# Shaping a minibinder against a MobA-like NTP transferase domain

The target is a MobA-like NTP transferase domain-containing protein from Actinomycetes.

Target sequence: MPLPPLDLGAIILAGGTAARMGGVDKASIELHGRTLLTHTLDAVIDAGEVVVLGDWVATDRPVTFTREDPHHGGPVAGLLTGLDAFARSPRLVVVLAVDMPNVSMASLARLRAAVAERDGAVLCDLSGRRQLAMVLRADRLRAVRPAYGEEHGMPLHRLLDGLDLVDVPALGAEARDIDSWADLRDLAGPD

Starting binder, a helical miniprotein of 65 residues: MKELIEKLVKEYKLPKNFKKQLEFIAKQVKSEEEFLELFEFKMKKFAEQYGDNPESYVKYVEKKQ

The site consists mostly of target loops: the N-terminal segment around L3, P4 and L6, the stretch from I45 to G48, and the stretch from W56 to V63. The binder meets them mainly with helices 2 and 3. All structures and binding outcomes here are computed, not measured. Each design is compared with the parent sequence, meaning the best design so far, and mutations always refer to the binder.

## 1. Q28->V

In the Q28->V variant, predicted recognition of the target is much poorer. Q28, in helix 2, rests against target L6, whereas the valine design cannot be placed reliably on the target. A short, β-branched side chain may lack the reach needed here, and it also favors a helix less.

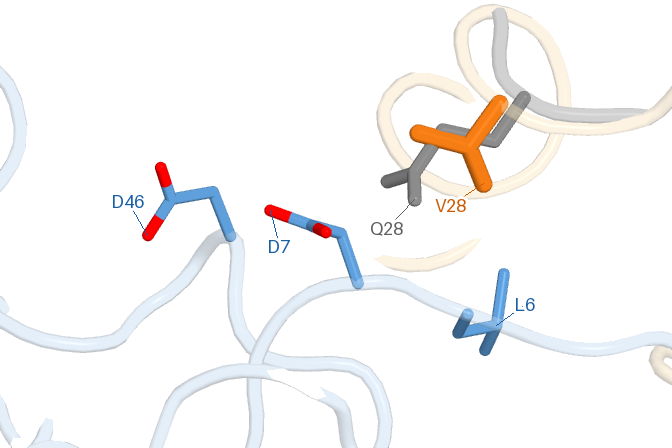
Q28->V, laid onto the parent's pose near target L6, D7 and D46, with the old side chain gray, the new one orange and target residues blue. Here and below, any dashes link polar atoms that lie close in one sampled model; the text counts only contacts that most of the models share.

## 2. E37->A, K42->Q and F46->W

With E37->A, K42->Q and F46->W in helix 3, predicted affinity improves. Q42 keeps the lysine's hydrogen bond to the backbone of target G48, and position 37 remains peripheral. The larger ring of W46 covers target D60, R61 and P62 and extends to T59. That added surface may help, although no mutation is tested alone. All three enter the parent sequence.

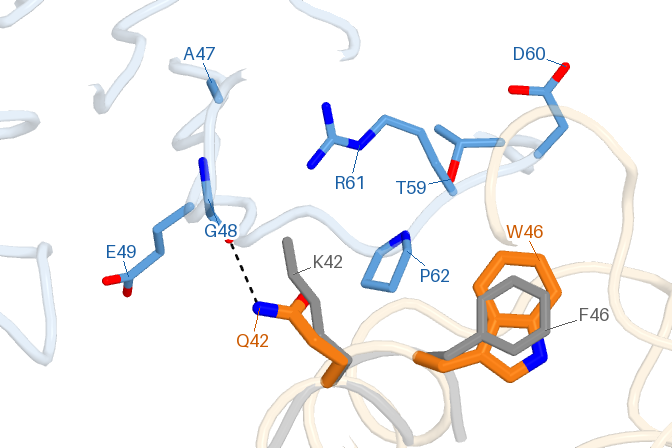
F46->W and K42->Q beside target A47 to E49 and T59 to P62.

## 3. K45->P

The mutation K45->P brings a steep decline in predicted binding. The lysine forms a salt bridge with target E49 and a hydrogen bond to T64; with proline, no dependable complex emerges. Proline can make neither interaction and probably distorts helix 3 as well.

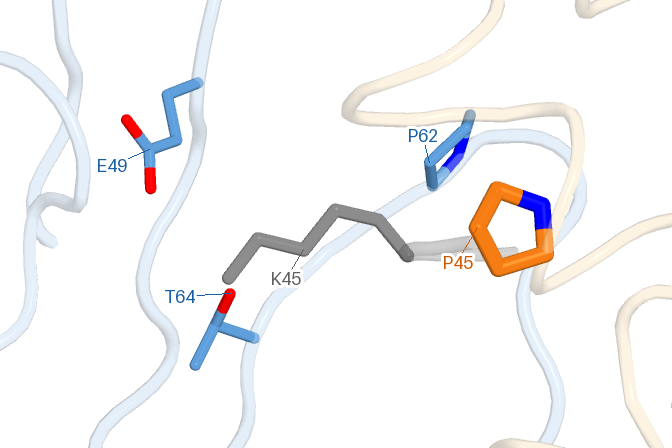
K45->P, laid onto the parent's pose near target E49, P62 and T64.

## 4. N17->F

The N17->F variant's affinity is expected to sink below the parent's. N17, in helix 2, hydrogen-bonds to target D42 and D60. Phenylalanine touches a wider patch, including target L41 and R61, but makes neither bond. A bulky nonpolar ring is probably a poor neighbor for these carboxylates.

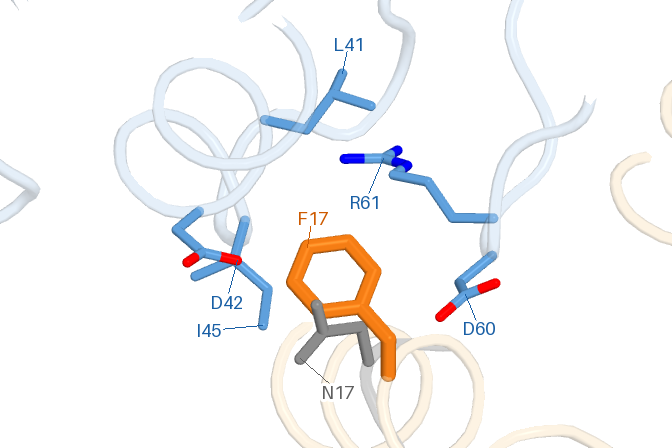
N17->F among target L41, D42, I45, D60 and R61.

## 5. K20->R

In the K20->R variant, modelled recognition is better. Lysine only grazes target I45 from helix 2, while arginine lies against it. The longer side chain and flat guanidinium group plausibly cover more of the isoleucine while keeping the positive charge. R20 joins the parent sequence.

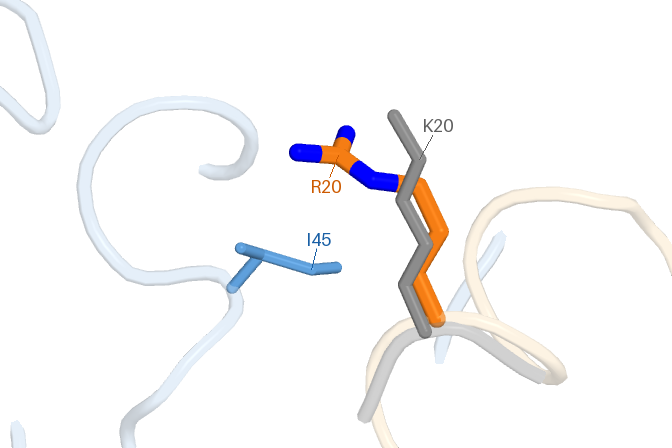
K20->R next to target I45.

## 6. Q28->T, E33->I and Q42->L

Combining Q28->T, E33->I and Q42->L diminishes predicted affinity. T28 gives up the glutamine's contact with target L6 and its hydrogen bond to the D7 backbone. L42 touches target P62 but cannot bond to G48, and position 33 stays against target M1. The lost backbone bonds are a likely cost, though their shares cannot be separated.

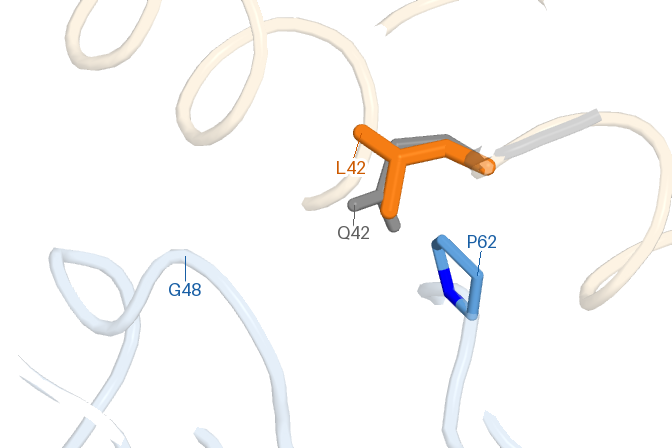
Q42->L with target G48 and P62.

## 7. F24->Y, E34->D and F41->V

The binder receives F24->Y, E34->D and F41->V, and predicted binding declines sharply. Y24 still meets target I45, D46 and M105, and D34 still meets P4. The clearest difference lies in helix 3, where F41 spans target L3, E49 and A87 but valine reaches only L3. Losing that ring may matter most, though the other mutations could contribute.

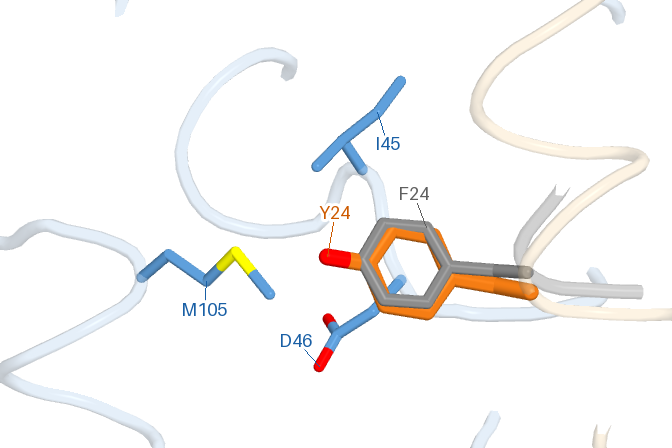
F24->Y against target I45, D46 and M105.

## 8. Q28->K and E33->L

With Q28->K and E33->L, affinity is expected to fall below the parent's. K28 bonds to the backbone of target D46, abandoning L6 and D7, while L33 keeps the contact with M1. Length and a hydrogen-bond donor at position 28 may not be sufficient, or removing the charge at 33 may carry its own cost.

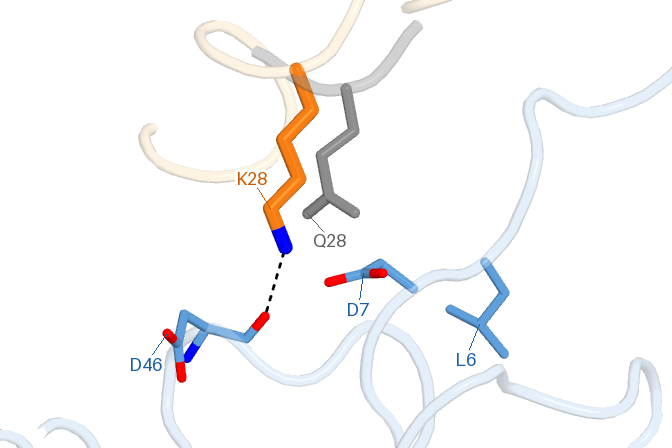
Q28->K near target L6, D7 and D46.

## 9. W46->L

In the W46->L variant, predicted recognition is far poorer. Tryptophan lies across target D60, R61 and P62, whereas leucine retains only P62. This isolated mutation suggests that the loop calls for a broad aromatic face, which a smaller aliphatic group cannot supply.

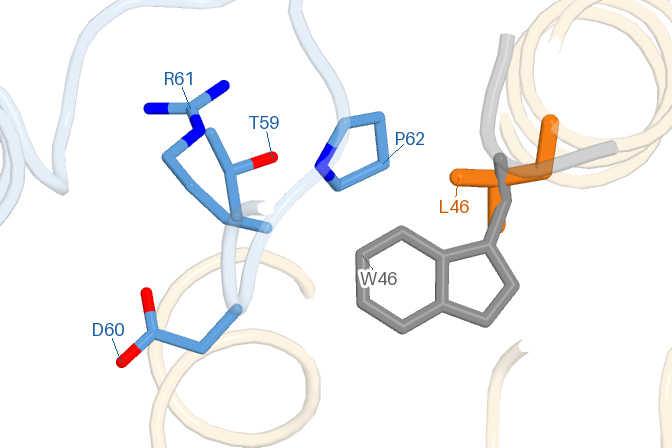
W46->L beside target T59, D60, R61 and P62.

## 10. Q21->I, K45->I, Q49->L and Y60->F

Together, Q21->I, K45->I, Q49->L and Y60->F greatly diminish predicted affinity, and the binder adopts a different pose. In the parent, K45 bonds to target T64, while Q49 bonds to T59 and the V63 backbone and, through its own backbone, to W56. These bonds vanish. The binder's new I45 moves to target L6 and G48, L49 to E49, I21 to I45 and D60, and F60 to W56 and F65. The polar groups probably help hold the binder in register.

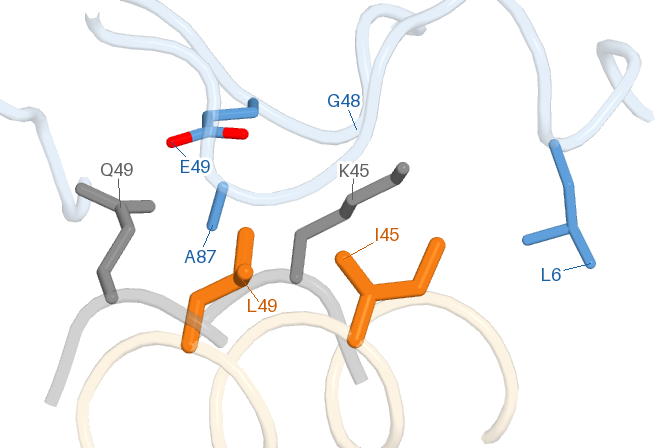
Q49->L and K45->I, with the old binder laid onto the new pose, near target L6, G48, E49 and A87.

## 11. F18->L

Changing F18->L in helix 2 causes a large decline in predicted binding. Leucine still touches target P62, but the backbone-to-backbone hydrogen bond with D60 disappears, as does the contact between binder P15 and D60. Since leucine has the same backbone groups, the ring probably acts by positioning this part of the binder.

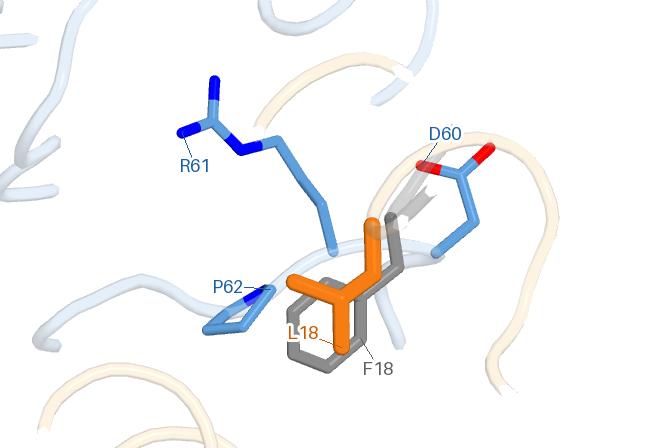
F18->L beside target D60, R61 and P62.

## 12. R20->F, A37->V, Q42->E and K45->E

The variant carrying R20->F, A37->V, Q42->E and K45->E is expected to bind far more weakly than the parent. Its placement is too uncertain to assign contacts. In the parent, these positions meet target I45, M1, G48 and T64, respectively. Two new carboxylates near target E49 could be repelled, and neither readily donates a hydrogen bond, but the cause is not isolated.

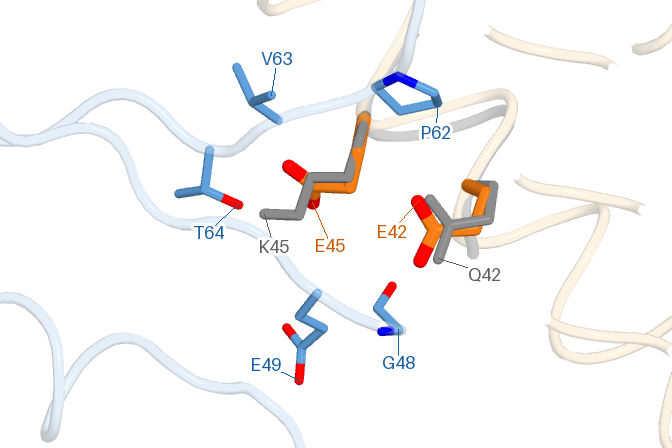
Q42->E and K45->E, laid onto the parent's pose near target G48, E49 and P62 to T64.

## 13. F24->V, W46->L, Y50->F and Y57->F

With F24->V, W46->L, Y50->F and Y57->F, modelled recognition is much poorer. V24 keeps target D46 but loses I45 and M105, and L46 makes no lasting contact. F50 lacks the hydroxyl for bonding to the target's T59 backbone. F57 settles closer to T59 and D60, apparently without compensating. W46->L is costly by itself, so the others cannot be judged individually.

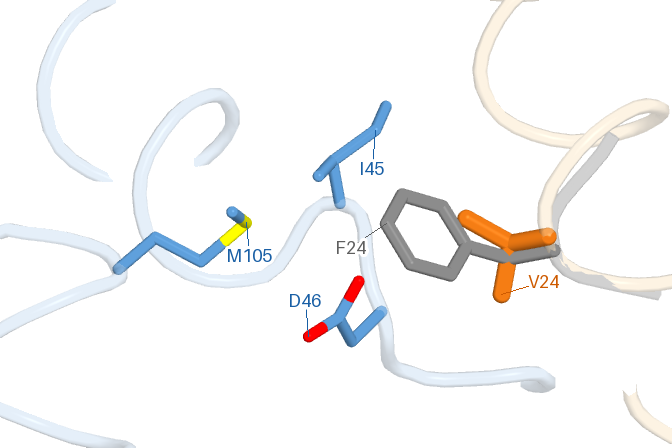
F24->V near target I45, D46 and M105.

## 14. E34->M

For E34->M, predicted affinity is greatly diminished. At the start of helix 3, methionine keeps the glutamate's contact with target P4 and adds M1. Elsewhere, binder Q28 and L38 lose target L6, and Q49 loses P62. The binder may shift slightly, but the local contacts do not explain so large a drop.

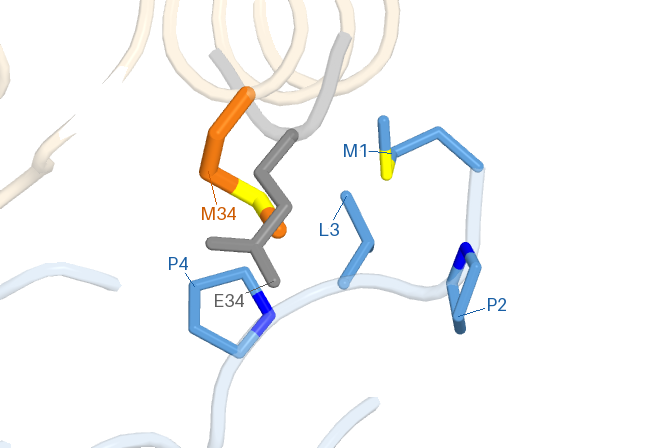
E34->M beside target M1, P2, L3 and P4.

## 15. F24->L and Y50->G

The mutations F24->L and Y50->G lead to a decline in predicted binding. L24 holds target I45 and D46 but falls short of M105. G50 loses the bond to the target's T59 backbone and only brushes W56. Neighbors in helix 2 gain contacts, which seemingly do not make up for the missing rings.

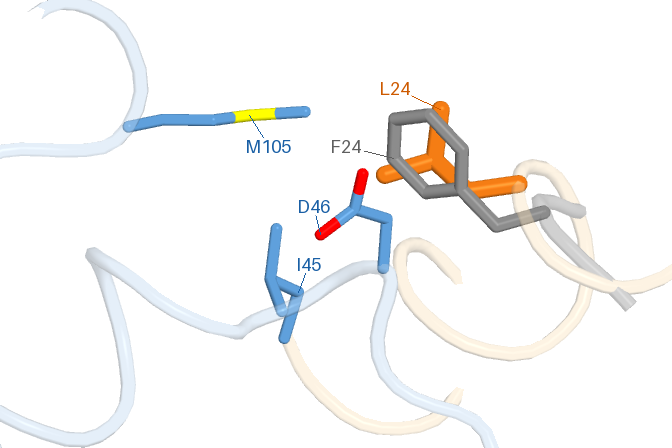
F24->L near target I45, D46 and M105.

## 16. Q21->N, N53->H, S56->E and K64->N

With Q21->N, N53->H, S56->E and K64->N, affinity is expected to rise above the parent's. Q21 leans on target R61, whereas the shorter N21 hydrogen-bonds to the backbone of target I45 and A47. H53, in a loop, and E56, in helix 4, both gain contact with target W56. Position 64 stays clear of the target. Either the new bonds or the tryptophan contacts could explain the gain, and all four mutations are carried forward.

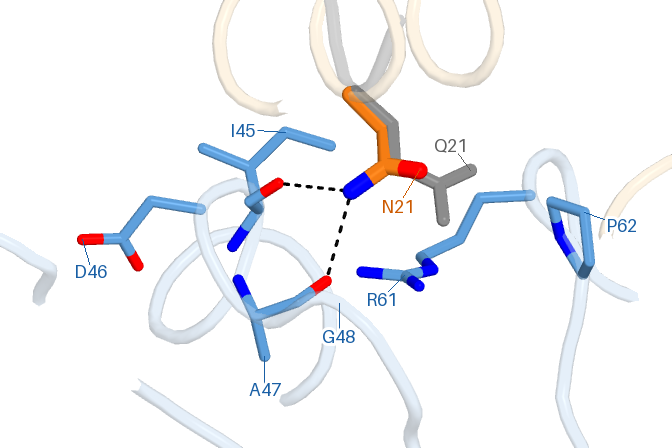
Q21->N among target I45 to G48, R61 and P62.

## 17. N17->G and I25->L

In the variant with N17->G and I25->L, predicted recognition is essentially intact. Glycine loses the asparagine's side-chain bonds but bonds to target D60 through its backbone, and binder R20 forms a salt bridge with target D42. L25 remains at the fringe. These substitute interactions may offset the loss, suggesting that position 17 tolerates a small residue better than a bulky one. The parent sequence is kept.

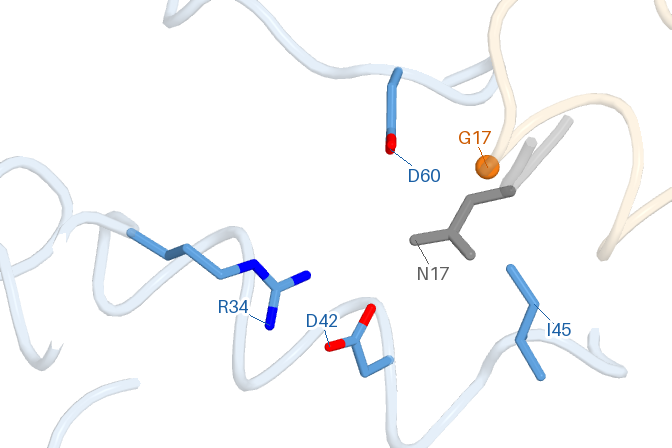
N17->G near target R34, D42, I45 and D60.

## 18. L38->V and Y60->I

With L38->V and Y60->I, predicted affinity improves. V38, in helix 3, preserves the contacts with target L3, P4 and L6. I60, in helix 4, gives up the tyrosine's bond to target T38 and only skims T59 and D60. Meanwhile, binder K63 gains a bond to the target's G33 backbone, and Q28 switches from the backbone of D7 to that of D46. Smaller side chains may let the binder settle differently, though the contacts leave the cause unclear. Both mutations are kept.

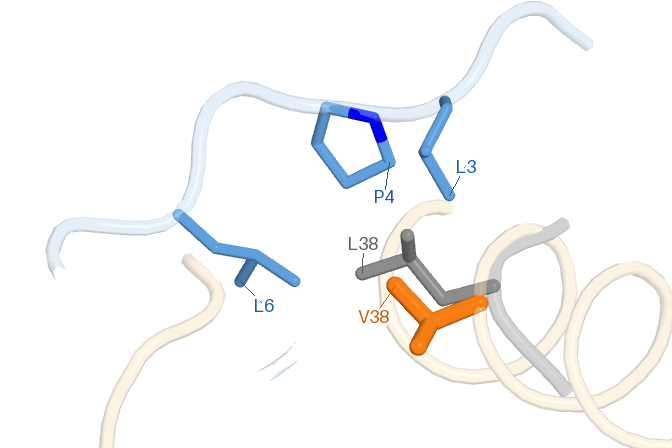
L38->V against target L3, P4 and L6.

## The resulting binder

Design 18 is the best overall, with a confidently modelled interface and far better predicted binding than the start. It carries K20->R, Q21->N, E37->A, L38->V, K42->Q, F46->W, N53->H, S56->E, Y60->I and K64->N.

Final sequence: MKELIEKLVKEYKLPKNFKRNLEFIAKQVKSEEEFLAVFEFQMKKWAEQYGDHPEEYVKIVEKNQ

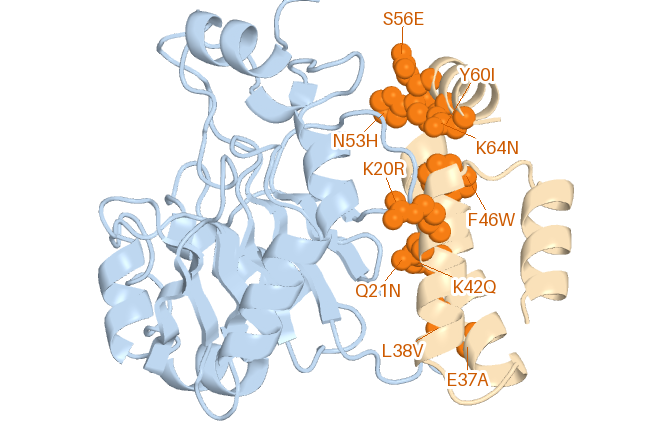
The whole final complex, with the target pale blue, the binder pale orange and side chains that differ from the start shown as orange spheres.

## What this target wants from a binder

The predictions favor aromatic side chains against the target's loops. The firmest cases are binder F18 and W46 at target D60 to P62, where leucine at either position is very costly. F24 against target I45, D46 and M105, F41 against L3, E49 and A87, and Y50 against W56 and T59 also appear valuable, although they are changed only in combination.

Around these rings, the predictions favor polar groups that bond to the target, often to its backbone: N21 to I45 and A47, Q28 to D46, Q42 to G48, K45 to T64, and Q49 to T59 and V63. Arginine is preferred to lysine at binder position 20. Valine suffices at 38, and H53 and E56 offer contact with target W56.

The predictions disfavor shrinking the aromatic anchors, placing proline in helix 3, and introducing valine at 28, phenylalanine at 17 or methionine at 34. Designs that make positions 42 and 45 acidic, or replace the central polar residues with hydrophobic ones, also fare poorly. Touching more of this target does not by itself improve predicted binding.